# Tuning a nanobody against ribosomal protein L17

The target is 50S ribosomal protein L17 from Microascaceae, possibly a single domain of it: MAGGLVKYRHLSRKSSARKALLRSQVTALVMHEHIQTTYAKAKESQRLAEKLITLAKRNTVTSRKQVQGMLYTPHALLPRVFGELANRYKDRAGGYTRVTRTEPANIYDQAEYAILEFVDGPRDSRFMMTAMAVARDRARGVESTDITKKNVEKVTRLRGTEEFEKMVNRLKRRWGSALAENWEADPPHIAAKK

The starting binder is a 120-residue nanobody: QVQLQESGGGLVQPGGSLRLSCAASGSTDDIIQMGWYRQDPGKGRELVALIRPFIPINYAGSVKGRFTISRDNAKNTVYLEMSSLKPEDTAVYYCNAVELLFAPFRESFWGQGTQVTVSS

Here is the predicted structure of the unmutated complex.
């Protein structure tokens, strides 16, 4: 018999509180597309979020019951899980989430924190970085680089250009205000490598 | 943009209590943490309390056990309950919110501040 060989912690009062925390994190992730937590907790919630999307893609009576048990507000969130999220990843075999490490919030807290997010969502890092670069270019009246143009093609391939342009215009309004206030300053650094 | 409105400051005698409030409005869906800072004239801003949904609450050592931060998610409002107030707690108190732009990039927003004065 090939058993499940990954052993998880034995249940205790800490285990029950831990399960409640993880369920609340998955609930928030479905609601907001991203959460901040410790790196360790982000990785644990990532596994559950990946399972949730796999179950959503199966879309059976059994899988719906399992997803309901993973969420605190299932009535409100099931349409999103089995609709938009399942459809978003219908052609992807796995890797529906990303964990990105962040720097500590202040000098009094040295813990490792991370952002857990669904990929290819409204605030996907690659989509947002590209939109930000284009917004900056347009606010400055310069033509985007060939690299930026290539990135635009990549991030709009599946989502289309309409959603991208809406985000660029939103960011341009934000950057335009900052440029008006700081006549010599560049916008905040965009993390994309040149 | 996120707008923060503080209230609840004022004059209080030593040993007294105050409750500060900070209501967040505007585009609040991507706020990932909120907190209170305080500042004496001529000094830098000091962390007082920090609240993040899935991370233990962080207090400055000087206020631990006397101050309590809490959040009402329905109202997007953060509170600072201050008790056993001391003259050294006198400062301008600032609300801070941090918005996730896209991982790992974040942006801070600050309220205008509310004065707390502890004196006889």
């Amino acid at each position: 018999m090939a058993g499940g060989l990954v052993k998880y912690r034995h249940l205790s009062r800490k285990s029950s509180a831990r399960k409640a925390l993880l369920r609340s994190q998955v609930t928030a992730l479905v609601m907001h597309e991203h959460i901040q937590t410790t790196y360790a907790k982000a990785k644990e919630s990532q596994r559950l979020a990946e399972k949730l999307i796999t179950l959503a893609k199966r879309n059976t009576v059994t899988s719906r019951k399992q997803v309901q048990g993973m969420l605190y507000t299932p009535h409100a969130l099931l349409p999103r899980v089995f609709g938009e999220l399942a459809n978003r990843y219908k052609d992807r075999a796995g890797g529906y989430t990303r964990v990105t490490r962040t720097e500590p919030a202040n000098i009094y807290d040295q813990a490792e924190y991370a952002i857990l997010e669904f990929v290819d969502g409204p605030r996907d890092s690659r989509f947002m970085m590209t939109a930000m670069a284009v917004a900056r270019d347009r606010a400055r009246g310069v033509e985007s680089t060939d690299i930026t143009k290539k990135n635009v093609e990549k991030v709009t391939r599946l989502r289309g250009t309409e959603e991208f342009e809406k985000m660029v215009n939103r960011l341009k309004r934000r950057w335009g205000s900052a440029l008006a206030e700081n006549w010599e300053a560049d916008p905040p650094h965009i993390a994309a490598k040149k | 943009q996120v707008q923060l409105q503080e209230s609840g400051g004022g004059l209080v005698q030593p040993g007294g209590s105050l409750r500060l409030s900070c209501a967040a409005s505007g585009s609040t869906d991507d706020i990932i943490q909120m907190g209170w800072y305080r500042q004496d004239p001529g000094k830098g801003r000091e962390l007082v309390a920090l609240i993040r949904p899935f991370i233990p609450i962080n207090y400055a050592g000087s206020v631990k056990g006397r101050f309590t931060i809490s959040r009402d998610n329905a109202k997007n409002t953060v509170y600072l309950e201050m008790s056993s107030l001391k003259p050294e707690d006198t400062a301008v108190y600032y609300c801070n919110a941090v918005e996730l732009l896209f991982a790992p990039f974040r942006e801070s927003f600050w309220g205008q501040g509310t004065q707390v004065t502890v004196s006889s």

The target site centres on strand residues H34 to T38, Y113 and I115. Around them lie helical surfaces (L21 to A28, K41, M128 to M132, R174 and W175) and loops carrying D109 and R123.

Numbering runs sequentially along each chain, not by an antibody scheme. All structures and binding outcomes here are computed, not measured. Each trial mutates the best binder so far, the parent sequence.

## Trial 1: D30N, F102L

In CDR1, D30 hydrogen-bonds to target H34 and forms a salt bridge with R123. In CDR3, F102 rests on target M128, M129 and M132. The mutations are predicted to leave the binder about as good as the parent sequence, which stays. N30 keeps the hydrogen bond without the bridge, and L102 touches target S125 and M128. Both changes seem tolerable.

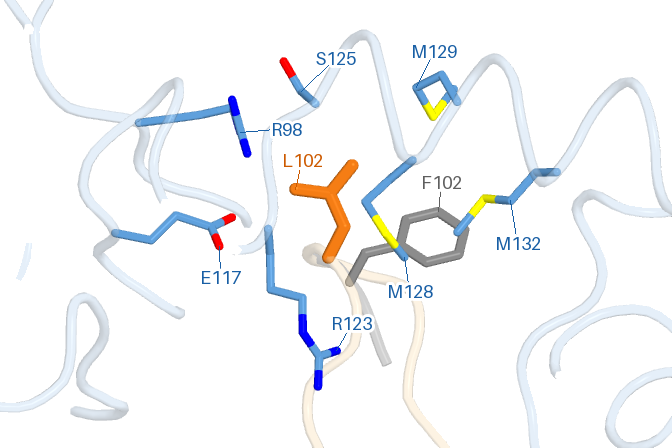
F102L near target S125, M128, M129 and M132, with the old side chain gray, the new one orange and target residues blue. In every panel, a dashed line is a polar contact in that particular model; the description keeps to bonds found in a majority of the models.

## Trial 2: D30T, I32L

D30 changes again, along with its CDR1 neighbour I32, which lies against target Q36. Modelled affinity seems about the same, so neither is kept. L32 still meets Q36, while T30 merely packs against target H34 and R123. The salt bridge again looks dispensable.

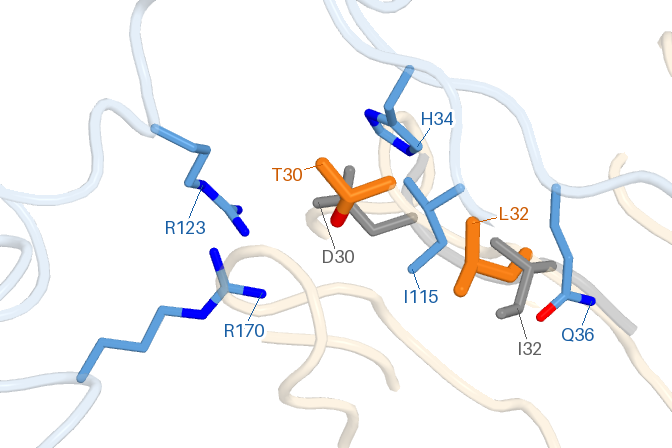
D30T and I32L near target H34, Q36 and R123.

## Trial 3: F54I, A103D

F54, in CDR2, nestles among target L21, S24, Q25, A28 and I35, while A103 in CDR3 touches target T100 and I115. My guess from the model is that the pair greatly weakens binding. No reliable pose emerges. Losing the broad ring or pushing a charge against I115 could each be responsible.

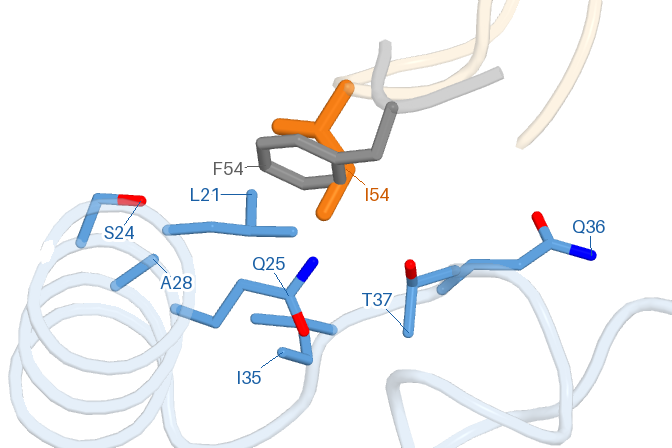
F54I among target L21, S24, Q25, A28 and I35.

## Trial 4: E99D, R106H

In CDR3, E99 pairs with target R174, and R106 hydrogen-bonds to the backbone of target E103. Relative to the parent sequence, the predicted interaction is much weaker, with no trustworthy pose. Both replacements are shorter and may fall short of their partners.

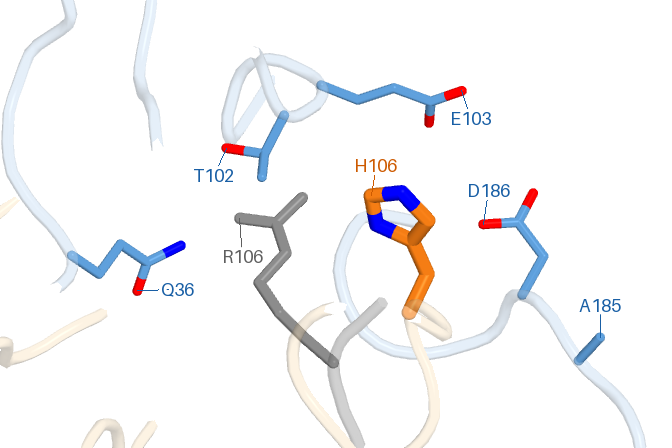
R106H near target Q36, T102 and E103.

## Trial 5: F54Q, L100N

F54 fills its hollow beside target L21 and I35, and L100 in CDR3 covers target H34 and I115. These mutations are predicted to make a far poorer binder, which the model cannot place confidently. Polar amides probably substitute badly at one or both hydrophobic contacts.

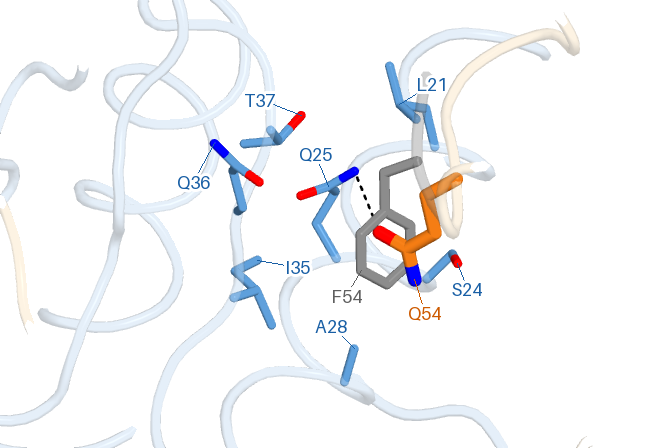
F54Q near target L21, Q25, A28 and I35.

## Trial 6: I55D, S108R

I55, in CDR2, lies against target Q36, T37 and Y113, while S108 in CDR3 has no steady partner. Computed affinity comes out higher, and this becomes the parent sequence. D55 hydrogen-bonds to target T37 and forms a salt bridge with K41, which also bonds to the binder's F54 backbone. R108 only grazes target A105, so I suspect the aspartate matters more.

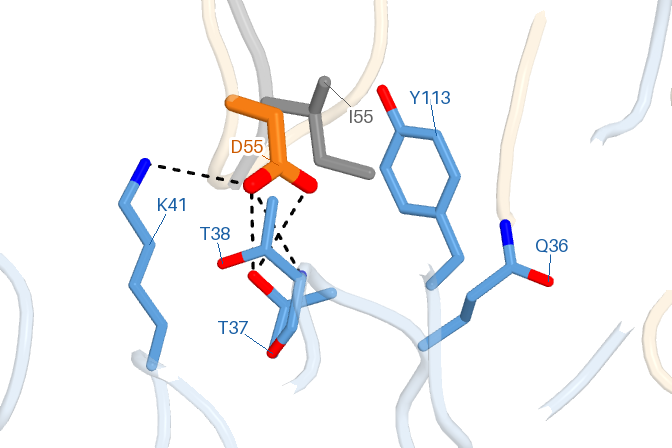
I55D near target T37, K41 and Y113.

## Trial 7: L101Y, R106T

In CDR3, L101 touches target W175 and bonds through its backbone to R123. R106 now hydrogen-bonds to target Q36. I expect from the model that these mutations weaken binding sharply. The pose shifts, Y101 engages target R174 instead, and T106 finds no steady partner. Either the added bulk or the lost reach could be the cause.

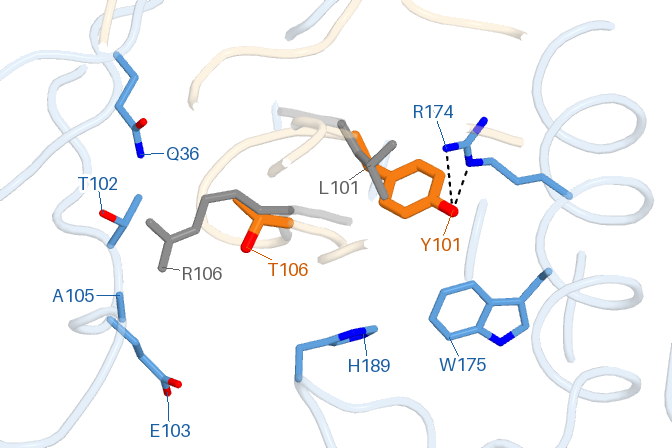
L101Y and R106T near target Q36, R174 and W175.

## Trial 8: L50W, L101I

L50, in CDR2, brushes target N106, while L101 sits against target W175 and R123. The pair makes the predicted interaction stronger, and both are carried forward. W50 spreads over target N106 and D109, whereas I101 preserves leucine's contacts. The larger ring may help, but the mutations are not separated here.

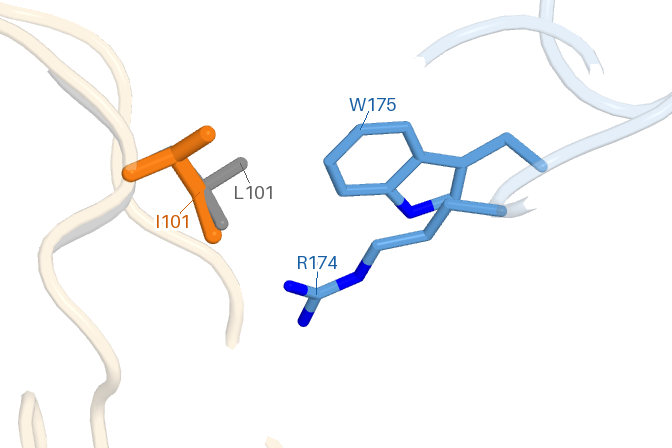
L101I beside target R174 and W175.

## Trial 9: D29S, I32L, I57P

In CDR1, D29 skims target H32 and I32 touches target Q36. I57, in CDR2, makes no steady contact. Together the mutations are predicted to give a poorer binder. S29 gains a hydrogen bond to target R123, L32 keeps Q36, and P57 stays clear. The binder's F54 and D55 lose their hydrogen bonds to target K41 and T37, which may explain the decline.

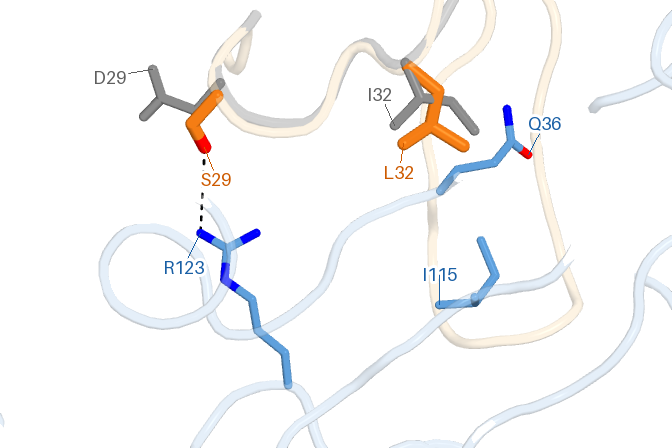
I32L and D29S near target Q36, I115 and R123.

## Trial 10: D29S, I32L

The same CDR1 residues, beside target H32 and Q36, now change without the proline. Predicted affinity is far below that of the parent sequence. Their contacts hardly change, and the binder's L100 slips off target I35, too little to explain such a drop.

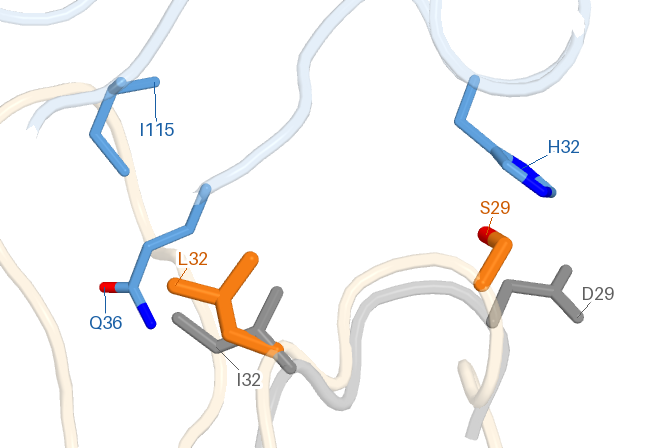
I32L and D29S near target H32, Q36 and I115.

## Trial 11: L100S, F102W

L100 covers target H34, I35 and I115, and F102 lies on target S125 and the three methionines. My guess from the prediction is that binding weakens severely. No dependable pose appears. Serine would strip away hydrophobic cover, and tryptophan may crowd the methionine helix.

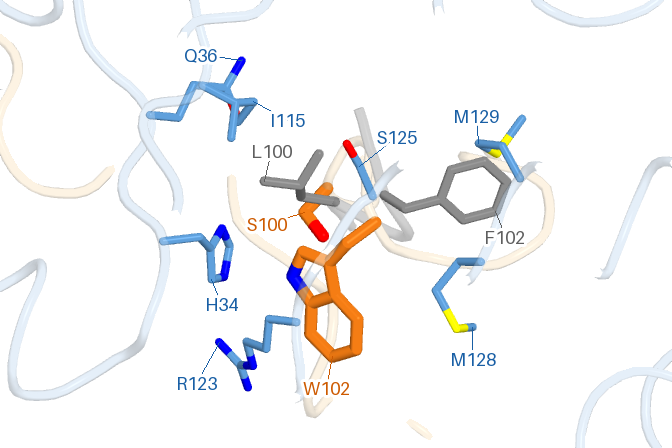
F102W and L100S near target H34, I115, M128 and M129.

## Trial 12: F54Y, D55W

F54 occupies its hollow by target L21 and I35, and D55 engages target T37, K41 and Y113. The mutations make the modelled interaction much weaker and leave the pose uncertain. Tryptophan cannot form the salt bridge, and tyrosine's hydroxyl may not fit.

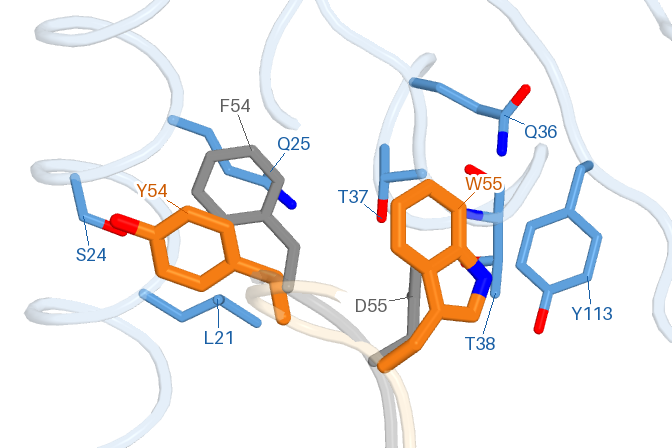
F54Y and D55W laid onto the parent sequence's pose, near target Q25, T37 and Y113.

## Trial 13: W50L, I57P, R108S

W50 covers target N106 and D109, I57 has no steady contact, and R108 grazes target A105 and N106. The variant is predicted to bind about as well as the parent sequence, which is retained. L50 only brushes target D109, and P57 and S108 find no partner. This hints that D55 and I101 drove the earlier gains, though proline could be masking a loss.

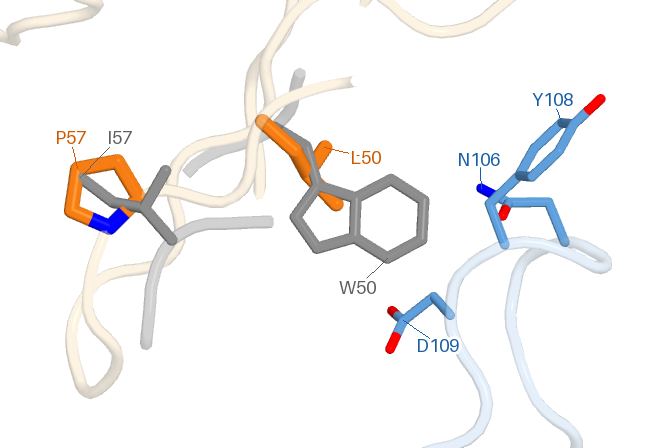
W50L and I57P near target N106, Y108 and D109.

## Trial 14: R52N, R108I

R52, in CDR2, forms a salt bridge with target D109 and both packs against and hydrogen-bonds to Y113. R108 lightly touches the target's A105 loop. Computed affinity appears far lower, with no convincing pose. Since position 108 tolerated serine, losing R52 is the likelier cause.

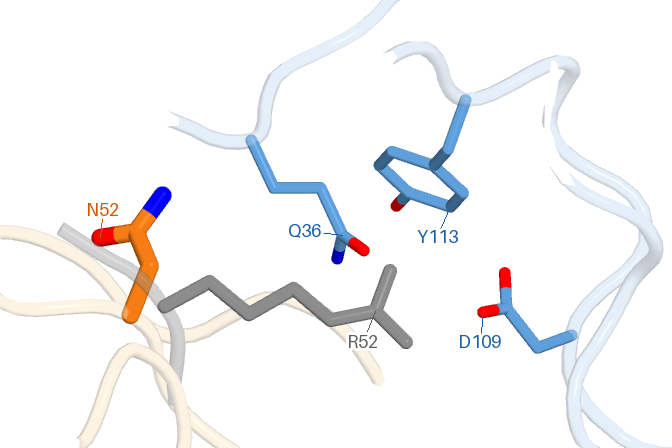
R52N laid onto the parent sequence's pose, near target D109 and Y113.

## Trial 15: D29S, I32L, N58L

D29 and I32 sit by target H32 and Q36, while N58 in CDR2 just reaches target Y108. Going by the model, I expect stronger binding, and all three mutations are kept. L58 packs against target D109. S29 and L32 make no steady contact, while the binder's D30 and I31 engage target H32. Only N58L distinguishes this from trial 10, so it earns the credit in this background, perhaps through added packing.

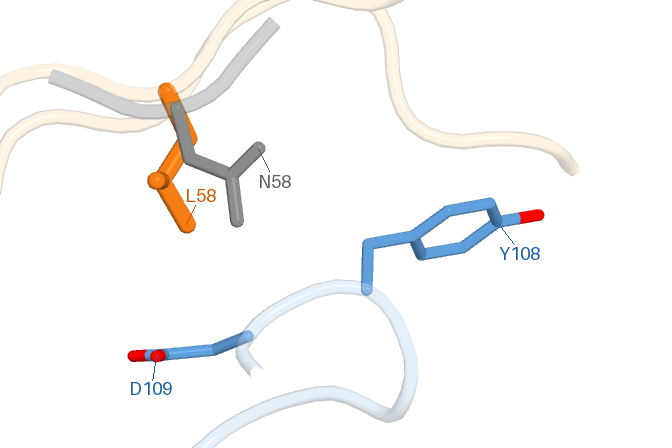
N58L beside target Y108 and D109.

## Trial 16: F54L, I101L, F102M

F54 sits in its hollow, I101 meets target R123 and W175, and F102 covers the target's methionines. The predicted interaction becomes much weaker. M102 keeps all three methionines, but L54 loses target L21, S24 and K41, and L101 moves to target M128 and W183. Leucine at 101 served earlier designs, so I suspect the missing ring at 54.

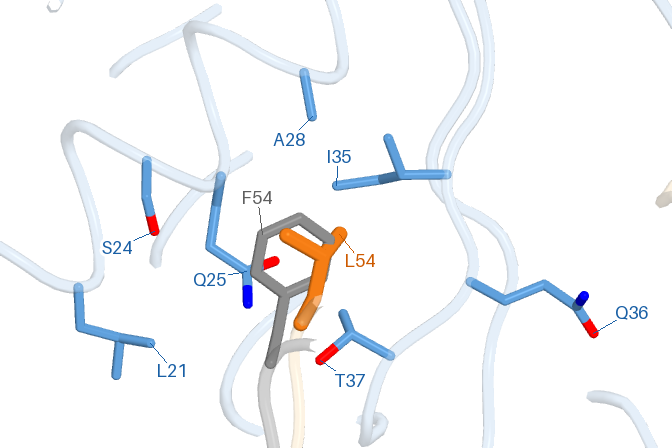
F54L near target L21, S24, Q25, A28 and I35.

## Trial 17: D30Q, R52F

D30 now hydrogen-bonds to target H32, and R52 contacts target D109 and Y113. The pair is predicted to leave a far poorer binder. Q30 only skims target H32 and H34, while F52 keeps Y113 but loses D109. Position 30 tolerated change earlier, which points to the lost salt bridge.

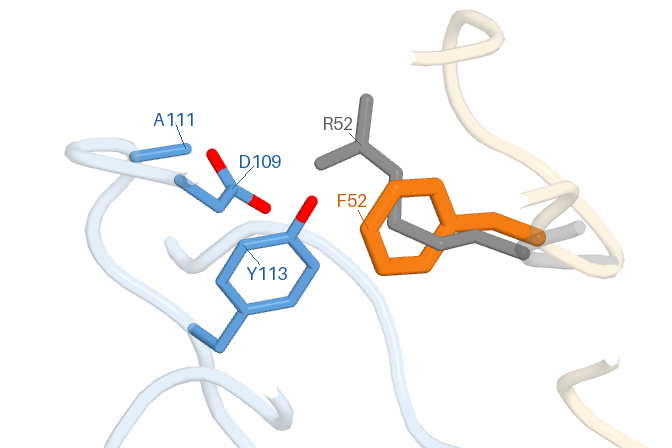
R52F near target D109, A111 and Y113.

## Trial 18: V98R, A103V

In CDR3, V98 touches target A105 and A103 touches target I115. Modelled affinity seems much lower, and no reliable pose is found. Both replacements are larger, so crowding at either position is plausible.

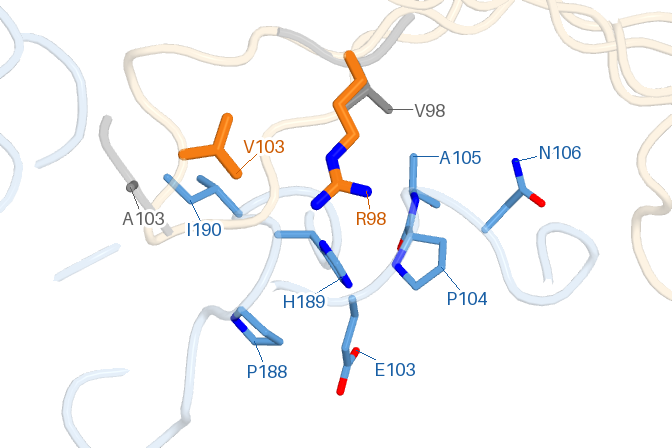
A103V and V98R laid onto the parent sequence's pose, near target E103, P104 and A105.

## What this target wants

The best design comes from trial 15 and carries D29S, I32L, L50W, I55D, N58L, L101I and S108R. It has a confidently modelled interface and is predicted to bind far better than the start.

Its sequence is: QVQLQESGGGLVQPGGSLRLSCAASGSTSDILQMGWYRQDPGKGRELVAWIRPFDPILYAGSVKGRFTISRDNAKNTVYLEMSSLKPEDTAVYYCNAVELIFAPFRERFWGQGTQVTVSS

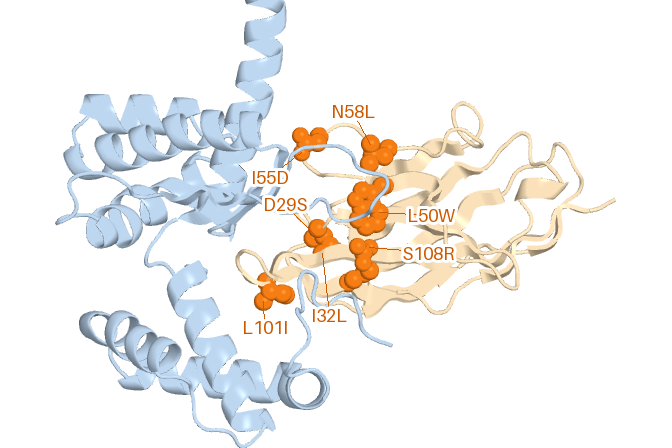
The whole final complex, target pale blue and binder pale orange, with side chains that differ from the start as orange spheres.

In CDR2, the predictions favor phenylalanine at 54 for the hollow by target L21 and I35, arginine at 52 for target D109, aspartate at 55 for target T37 and K41, and leucine at 58 beside D109.

In CDR3, they favor hydrophobic side chains at 100 to 102, against target I115, W175 and the methionine helix, and a small alanine at 103. Long charged residues complete the interface, with R106 reaching target Q36 and the E103 backbone, and E107 pairing with target R174. Positions 30, 50 and 108 look more forgiving.

The predictions argue against replacing F54 or R52, making 100 polar, enlarging 103, or shortening 106. Those changes always came with other mutations, so each warning remains an inference.